# Mutations of a nanobody against a YdhG-like protein

The target was a YdhG-like domain-containing protein from a Candidatus Lokiarchaeota archaeon.

Target sequence: MSKEVEKYLKKLSSPQKELSERLRFIIKSEFPEIEEKMKYGVPYYDNLFYIVGLKTSVNLGFSIKDLTPDEIALFQGTGKTTRHLKYEKVEDINEEKVRSLLHLVYNKSQLPKSD

Starting nanobody, numbered sequentially rather than by an antibody scheme: QVQLVETGGGLVQAGGSLRLSCAASGSTSSLLYRGWFRQAPGKEREFVATINWYIGRTYYADSVKGRFTISRDNGKNMVYLQMHSLKPEDTAIYYCAADRFKKNSYSNRADYWGQGTQVTVSS

Computed backbone of the complex, before any changes:
Amino acid sequence: MSKEVEKYLKKLSSPQKELSERLRFIIKSEFPEIEEKMKYGVPYYDNLFYIVGLKTSVNLGFSIKDLTPDEIALFQGTGKTTRHLKYEKVEDINEEKVRSLLHLVYNKSQLPKSD
Amino acid sequence: QVQLVETGGGLVQAGGSLRLSCAASGSTSSLLYRGWFRQAPGKEREFVATINWYIGRTYYADSVKGRFTISRDNGKNMVYLQMHSLKPEDTAIYYCAADRFKKNSYSNRADYWGQGTQVTVSS
């Protein structure tokens, strides 16, 4: 487990700290073997997910590279390679929805690229 | 763009069993909850069961708990309702239903509906 991620989280103000810790817990409990590292100044998970502490919110980021337009519509933002869910309060986190979307993205990333 | 097709309905005596199947086709990967509702003559459509498609967690109406089992086959894009200990009050049209979010699975609303299959339980 990355001590650099723990250092990042300890520096966050409330509620971003509690939001980020809850989202990290969900990711790691769903994928116990997932690689956690600092990338672009924030925690990244197998280059599929990331957690960004913002001034008044936290974004849970998702790679949308392997997703269809209907699947991409489940997320917020306008990026071409990533989208997110934005949280301002811990009670706004729908754990079942988050776990489902993590699996959607993870499973799509594991599909073989065959000819 | 989504089609849901139910099979397995029919006539059965009280205490009997039936298994309903629902085949999904089209753009289905965003449908995170899939399940069953039913509507008896003269009654409102009611929730029966739903399953979270990716993590497999199941939810049941109290009236069917312990008698009905919902399951899925991700590879075949199928959801099943195994019904045991059937009672005359289980007689209804059973609808396959699919949702992006769990809250719709508890209401008399869903993003997509099948055409329904008749289940008749005689005494």

All structures and binding effects were computed, not measured, and may be mistaken.

## Ser27Asn+Asn52Phe+Tyr54Asp

The Ser27Asn+Asn52Phe+Tyr54Asp mutant's predicted binding fell far below that of the incumbent (the best design so far, initially the starting nanobody). In the binder's CDR2, Asn52 had hydrogen-bonded to target Ser100 and Tyr54 had lain against target His103 and Leu104, while Ser27 in CDR1 only grazed target Asp70. No reliable complex emerged, plausibly because both CDR2 contacts were disturbed.

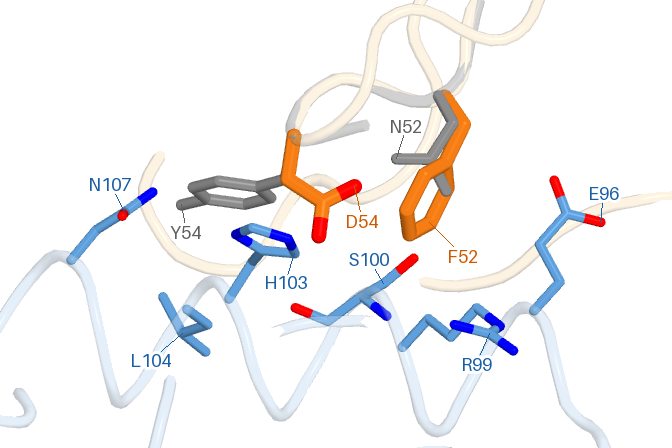
Tyr54Asp and Asn52Phe overlaid on the earlier pose near target Ser100, His103 and Leu104, with old side chains gray, new ones orange and target residues blue. Only one of the repeated predictions is pictured each time, with dashes for its possible hydrogen bonds; the description keeps to bonds found in a majority of the models.

## Asn52His

Asn52His was predicted to leave the binder far less able to bind. The mutant found no dependable pose, suggesting that in this background the larger ring could not readily replace the amide's hydrogen bond to target Ser100.

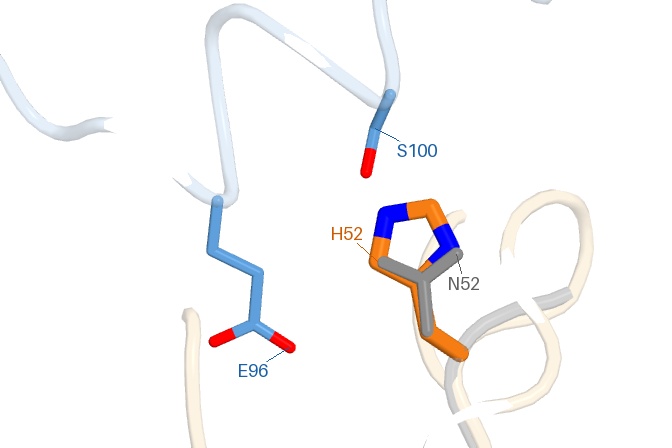
Asn52His overlaid on the earlier pose beside target Glu96 and Ser100.

## Asn52Arg+Tyr54Ile

When Asn52Arg+Tyr54Ile was modeled, the complex was greatly destabilized and its geometry became uncertain. Arginine may have been too long to bond with target Ser100, and isoleucine too short to cover target His103 and Leu104.

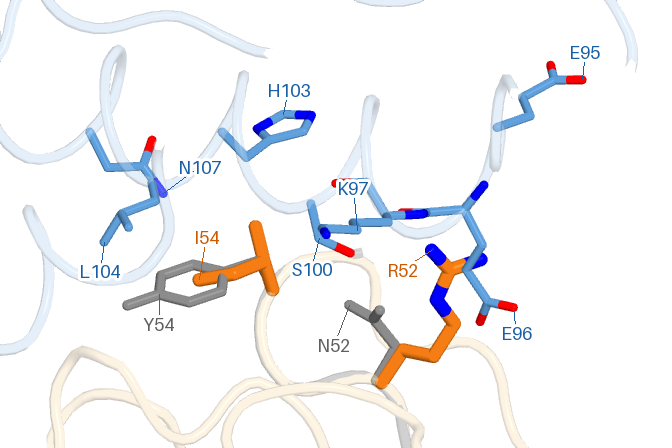
Tyr54Ile and Asn52Arg overlaid on the earlier pose near target Ser100, His103 and Leu104.

## Lys103Asp

The Lys103Asp mutant outperformed the incumbent in predicted binding and replaced it. Neither side chain at this CDR3 position touched the target consistently, although binder Arg57 now rested against target Glu96. The charge reversal presumably acted indirectly, perhaps through loop conformation.

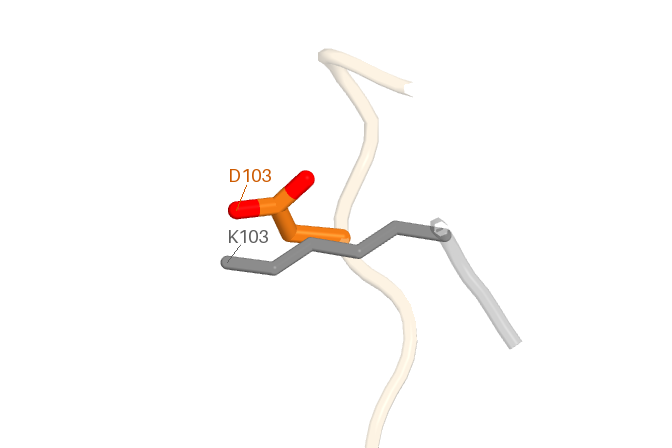
Lys103Asp, with no target residue close enough to draw.

## Arg57Ile+Phe101Tyr

Arg57Ile+Phe101Tyr was expected to weaken binding. Arg57 in CDR2 had formed a salt bridge with target Glu96, and Phe101 in CDR3 had lain against target Leu74 and Lys97; neither replacement held a contact. Binder Tyr33 and Asn52 also stopped packing against Glu96, so removing the positive charge may have loosened the surrounding patch.

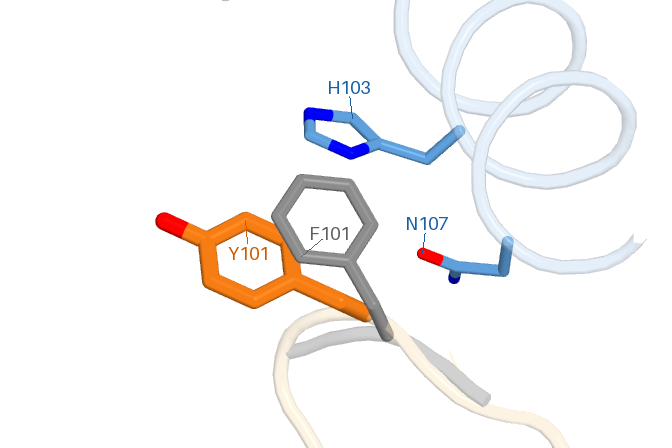
Phe101Tyr near target His103 and Asn107, with the old binder overlaid on the new pose.

## Ser29Lys+Tyr54Arg

Modeling Ser29Lys+Tyr54Arg severely destabilized the complex, leaving no credible pose. Ser29 in CDR1 had hydrogen-bonded to target Glu71, and Tyr54 had covered target Ser100, His103 and Leu104. Long, flexible cations apparently substituted poorly for one or both.

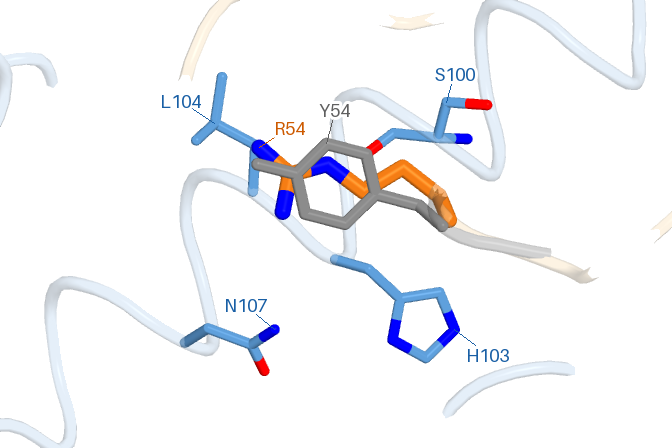
Tyr54Arg overlaid on the earlier pose near target Ser100, His103 and Leu104.

## Ser29Ile+Tyr33His+Tyr54Asp

Predicted binding of Ser29Ile+Tyr33His+Tyr54Asp trailed the incumbent's by far, and the mutant could not be placed reliably. It gave up the hydroxyls through which Ser29 and Tyr33, both in CDR1, probably bonded to target Glu71 and Glu96, and set a carboxylate where a ring had met target Leu104. Any of these could have been costly.

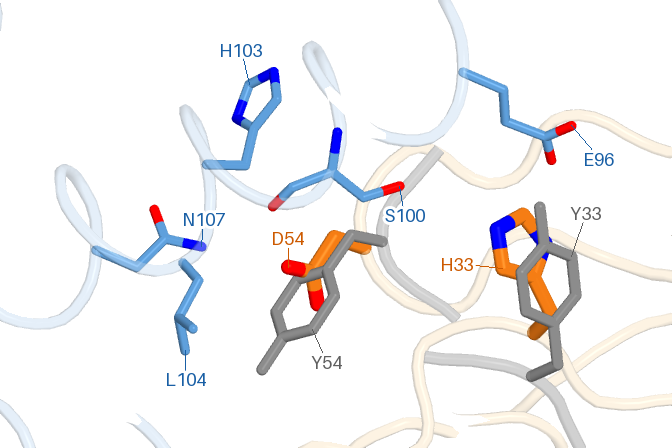
Tyr54Asp and Tyr33His near target Glu96, His103 and Leu104.

## Asn52His+Ile55Arg

Asn52His+Ile55Arg was predicted to leave the binder about as able to bind, and the incumbent stayed. Histidine, so damaging earlier, here kept the hydrogen bond to target Ser100. In CDR2, Ile55 had touched target Glu96 and Arg99; Arg55 formed salt bridges with target Glu30 and Glu96 but approached the like-charged Arg99, while binder Arg57 lost its own bridge. Gains and losses seemingly cancelled.

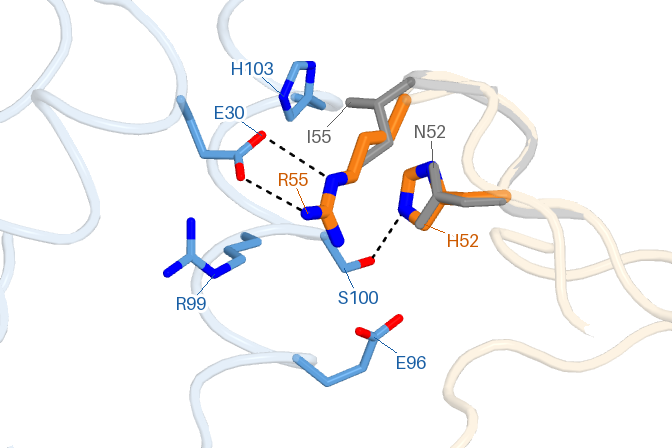
Ile55Arg and Asn52His near target Glu30, Glu96, Arg99 and Ser100, with the old binder overlaid on the new pose.

## Phe101Tyr+Ser105Pro

When Phe101Tyr+Ser105Pro was modeled, the complex was stabilized, and this mutant became the incumbent. Tyr101 left target Leu74 but stayed against Lys97 and hydrogen-bonded to Asn94 in a target loop. Binder Ser27 and Asn52 gained hydrogen bonds to target Asp70 and Glu96, respectively. Pro105, like the serine before it, made no lasting contact but may have stiffened CDR3; neither mutation could be credited alone.

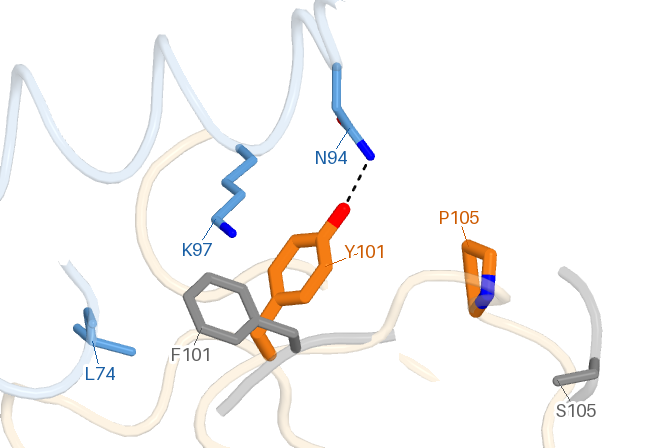
Phe101Tyr and Ser105Pro, with target Leu74, Asn94 and Lys97.

## Ser27Ala+Ser30Asn

The Ser27Ala+Ser30Asn mutant greatly underperformed the incumbent in predicted binding. Alanine could not keep the hydrogen bond to target Asp70, and residue 30 shifted from target Asp70 and Glu71 to Leu74. Binder Tyr33 also lost its packing against target Glu96, suggesting a wider displacement of CDR1.

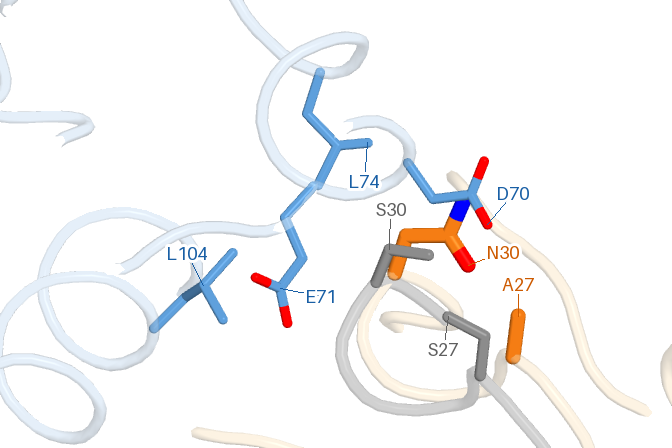
Ser30Asn and Ser27Ala near target Asp70, Glu71 and Leu74.

## Ser29Ile+Leu32Arg+Tyr101Glu

Ser29Ile+Leu32Arg+Tyr101Glu was expected to leave the binder much less able to bind, and no trustworthy pose was found. Besides removing the hydrogen bond to target Glu71, it put charges where Leu32 in CDR1 had met target Ser100 and Tyr101 had met target Asn94 and Lys97. Burying those charges may have been expensive.

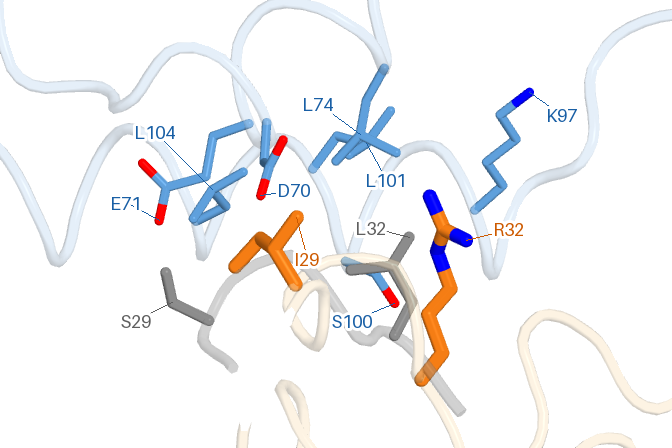
Ser29Ile and Leu32Arg near target Glu71, Ser100 and Leu101.

## Tyr33Phe+Arg57Ile

With Tyr33Phe+Arg57Ile, the modeled complex was greatly destabilized. Phe33 still lay against target Glu96 but lacked the hydroxyl to bond with it, and Ile57 offered no salt bridge. The carboxylate evidently needed polar partners, and nonpolar packing did not suffice.

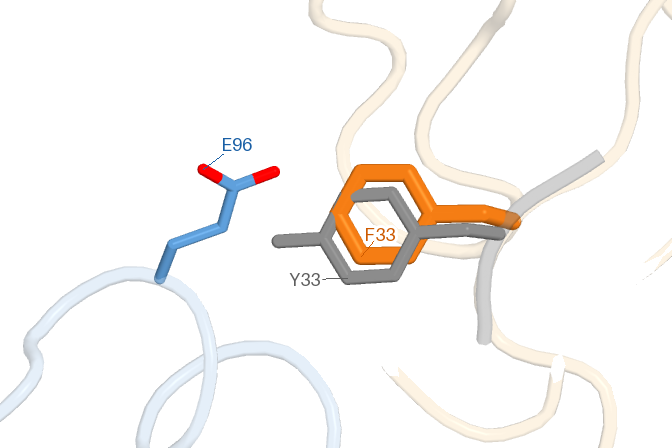
Tyr33Phe beside target Glu96.

## Leu32Phe+Tyr54Thr+Arg57Lys

Predicted binding of Leu32Phe+Tyr54Thr+Arg57Lys fell far short of the incumbent's, with no well-defined pose. Lysine preserved the charge that had paired with target Glu96, but phenylalanine may have crowded target Ser100, and threonine was probably too small to span target His103 and Leu104.

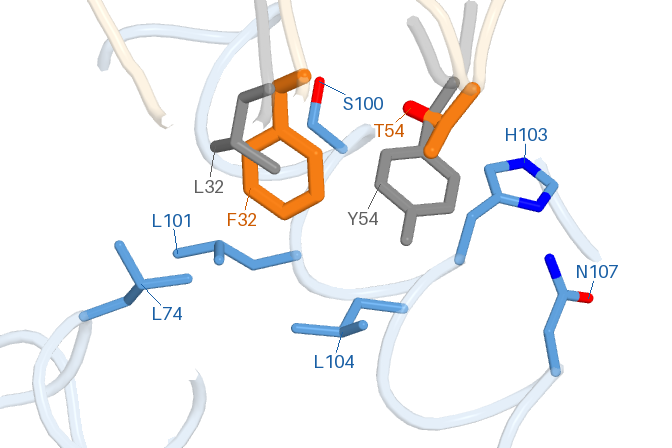
Leu32Phe and Tyr54Thr near target Ser100, His103 and Leu104.

## Ser27Lys+Tyr54His

Ser27Lys+Tyr54His was predicted to leave the binder less able to bind. Lys27 touched target Asp70 without the serine's hydrogen bond, and His54 kept target Leu104 but lost Ser100 and His103. The smaller ring seemed a partial substitute, and new contacts from binder Leu32 to target Leu101 and binder Arg100 to the target Asp70 backbone did not compensate.

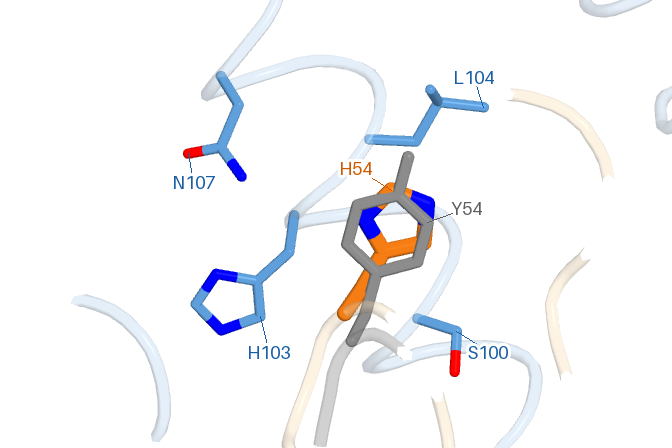
Tyr54His near target Ser100, His103 and Leu104.

## Asn108Thr

When Asn108Thr was modeled, the complex was essentially unaffected, and the incumbent was retained. Neither residue at this CDR3 position engaged the target steadily, consistent with the neutral result.

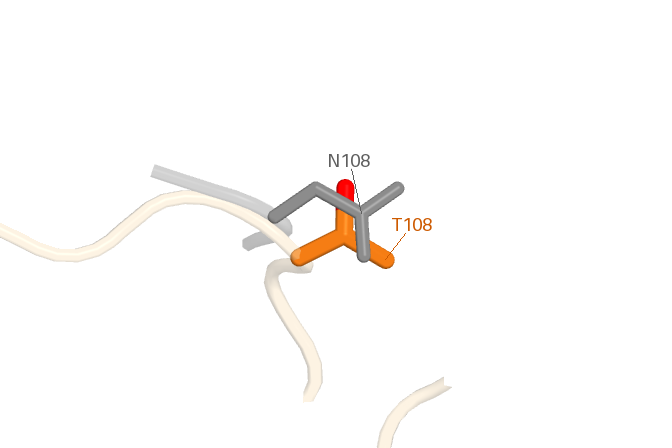
Asn108Thr, with no target residue within drawing range.

## Ser29Arg

The Ser29Arg mutant's predicted binding lagged far behind the incumbent's. Instead of pairing with target Glu71, the serine's former partner, arginine reached target Leu111. Binder Ser27 and Ser30 lost target Asp70, and Tyr54 lost target Ser100. A nearby acid thus did not guarantee a salt bridge.

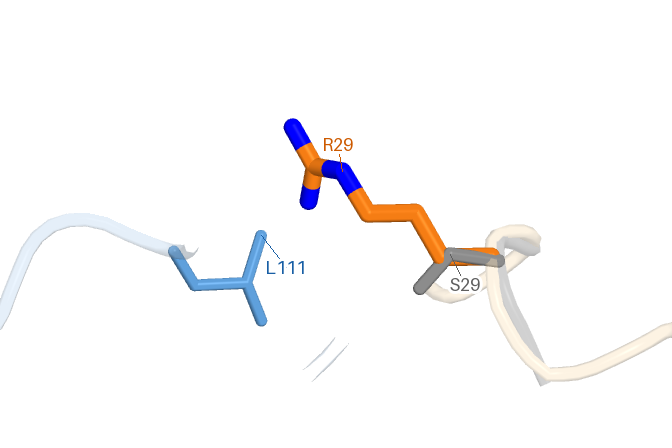
Ser29Arg beside target Leu111, with the old binder overlaid on the new pose.

## Ser29Gln+Tyr54Trp

Ser29Gln+Tyr54Trp was expected to weaken binding sharply. Gln29 left target Glu71 for Lys108, and the binder's neighboring serines again lost target Asp70. Trp54 touched target His103 and Asn107 but not Ser100 or Leu104, suggesting that the larger ring fitted this helix differently and less well.

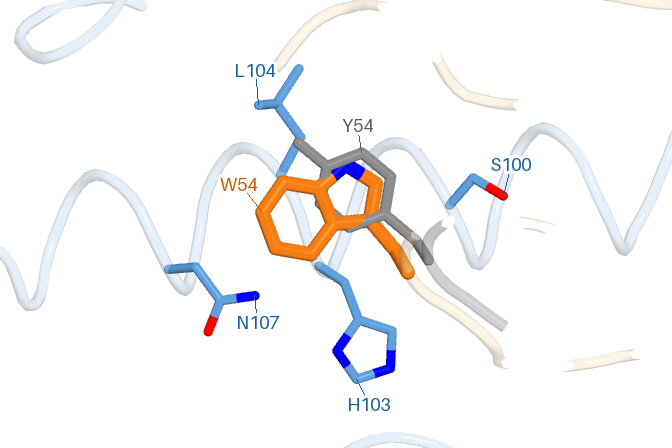
Tyr54Trp near target Ser100, His103, Leu104 and Asn107.

## Ser29Tyr+Tyr101Phe+Asn108Thr

Modeling Ser29Tyr+Tyr101Phe+Asn108Thr stabilized the complex, and the mutant became the incumbent. Tyr29 lay against both target Glu71 and Lys108, Phe101 rested on target Asn94 and Lys97, and Thr108 remained out of contact. Hydrogen bonds to target Glu71 and Asn94 disappeared, as did binder Ser27's to Asp70, so none was indispensable. Unlike arginine or glutamine, the ring at 29 kept Glu71 in reach, a plausible though unisolated source of the gain.

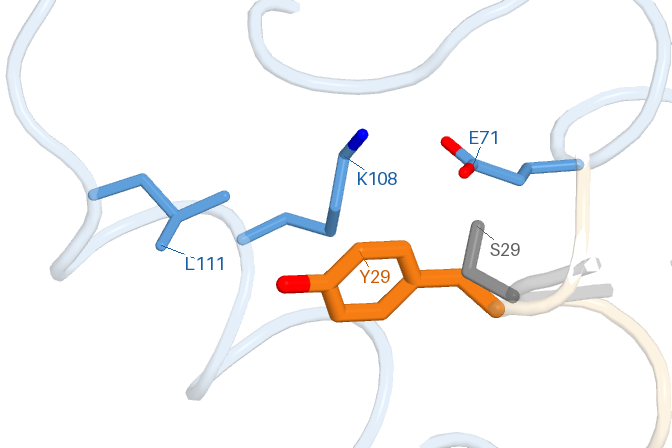
Ser29Tyr near target Glu71, Lys108 and Leu111.

## Tyr29Ile+Tyr54Val+Ile55Thr

The Tyr29Ile+Tyr54Val+Ile55Thr mutant far underperformed the incumbent in predicted binding and yielded no convincing pose. Each side chain shrank, probably sacrificing packing against target Glu71 and Lys108 (from 29), Ser100, His103 and Leu104 (from 54), and Arg99 (from 55).

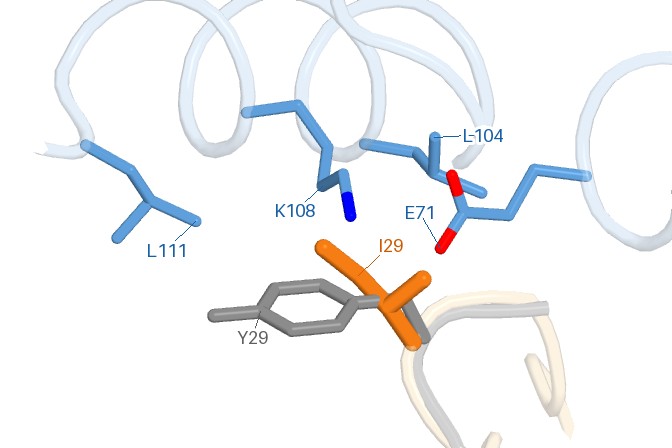
Tyr29Ile overlaid on the earlier pose near target Glu71 and Lys108.

## The resulting design

The best design carried Ser29Tyr+Lys103Asp+Ser105Pro+Asn108Thr, with position 101 back at phenylalanine. Its interface was modeled with confidence, and its predicted binding far exceeded the starting nanobody's.

Final sequence: QVQLVETGGGLVQAGGSLRLSCAASGSTYSLLYRGWFRQAPGKEREFVATINWYIGRTYYADSVKGRFTISRDNGKNMVYLQMHSLKPEDTAIYYCAADRFKDNPYSTRADYWGQGTQVTVSS

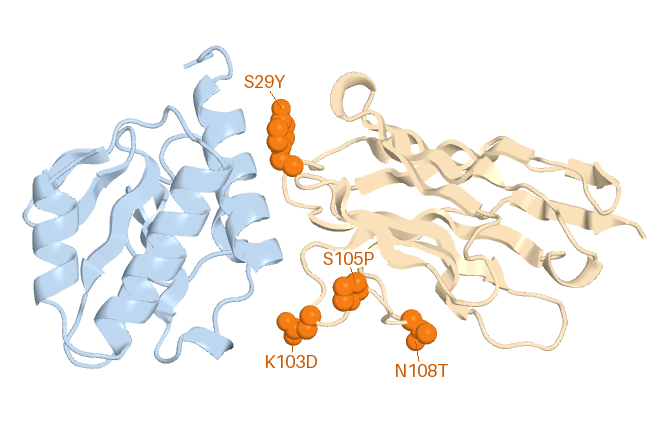
The whole final complex, with the target pale blue, the binder pale orange and side chains that differ from the start as orange spheres.

## What the target wanted

The predictions favored polar partners around target Glu96: hydrogen bonds from binder Tyr33, Asn52 and Tyr59, and a salt bridge from Arg57. On the same helix, they favored binder Leu32 and Asn52 at target Ser100, Ile55 against Arg99, and Tyr54 across Ser100, His103 and Leu104. Every mutant that replaced Tyr54 fared worse, though each carried other mutations.

At target Asp70 and Glu71, the preferred arrangement was a tyrosine at binder position 29 reaching to target Lys108, with binder Ser30 hydrogen-bonding to Asp70 and binder Arg100 forming a salt bridge with it. Binder position 101 accommodated phenylalanine or tyrosine against target Asn94 and Lys97. Binder Asp103 helped without direct contact.

The models argued against stripping polar groups from around target Glu96, resizing the ring at binder position 54, and placing long flexible chains or isoleucine at 29. Added salt bridges brought no predicted gain when accompanied by a nearby like charge and the loss of an existing bridge.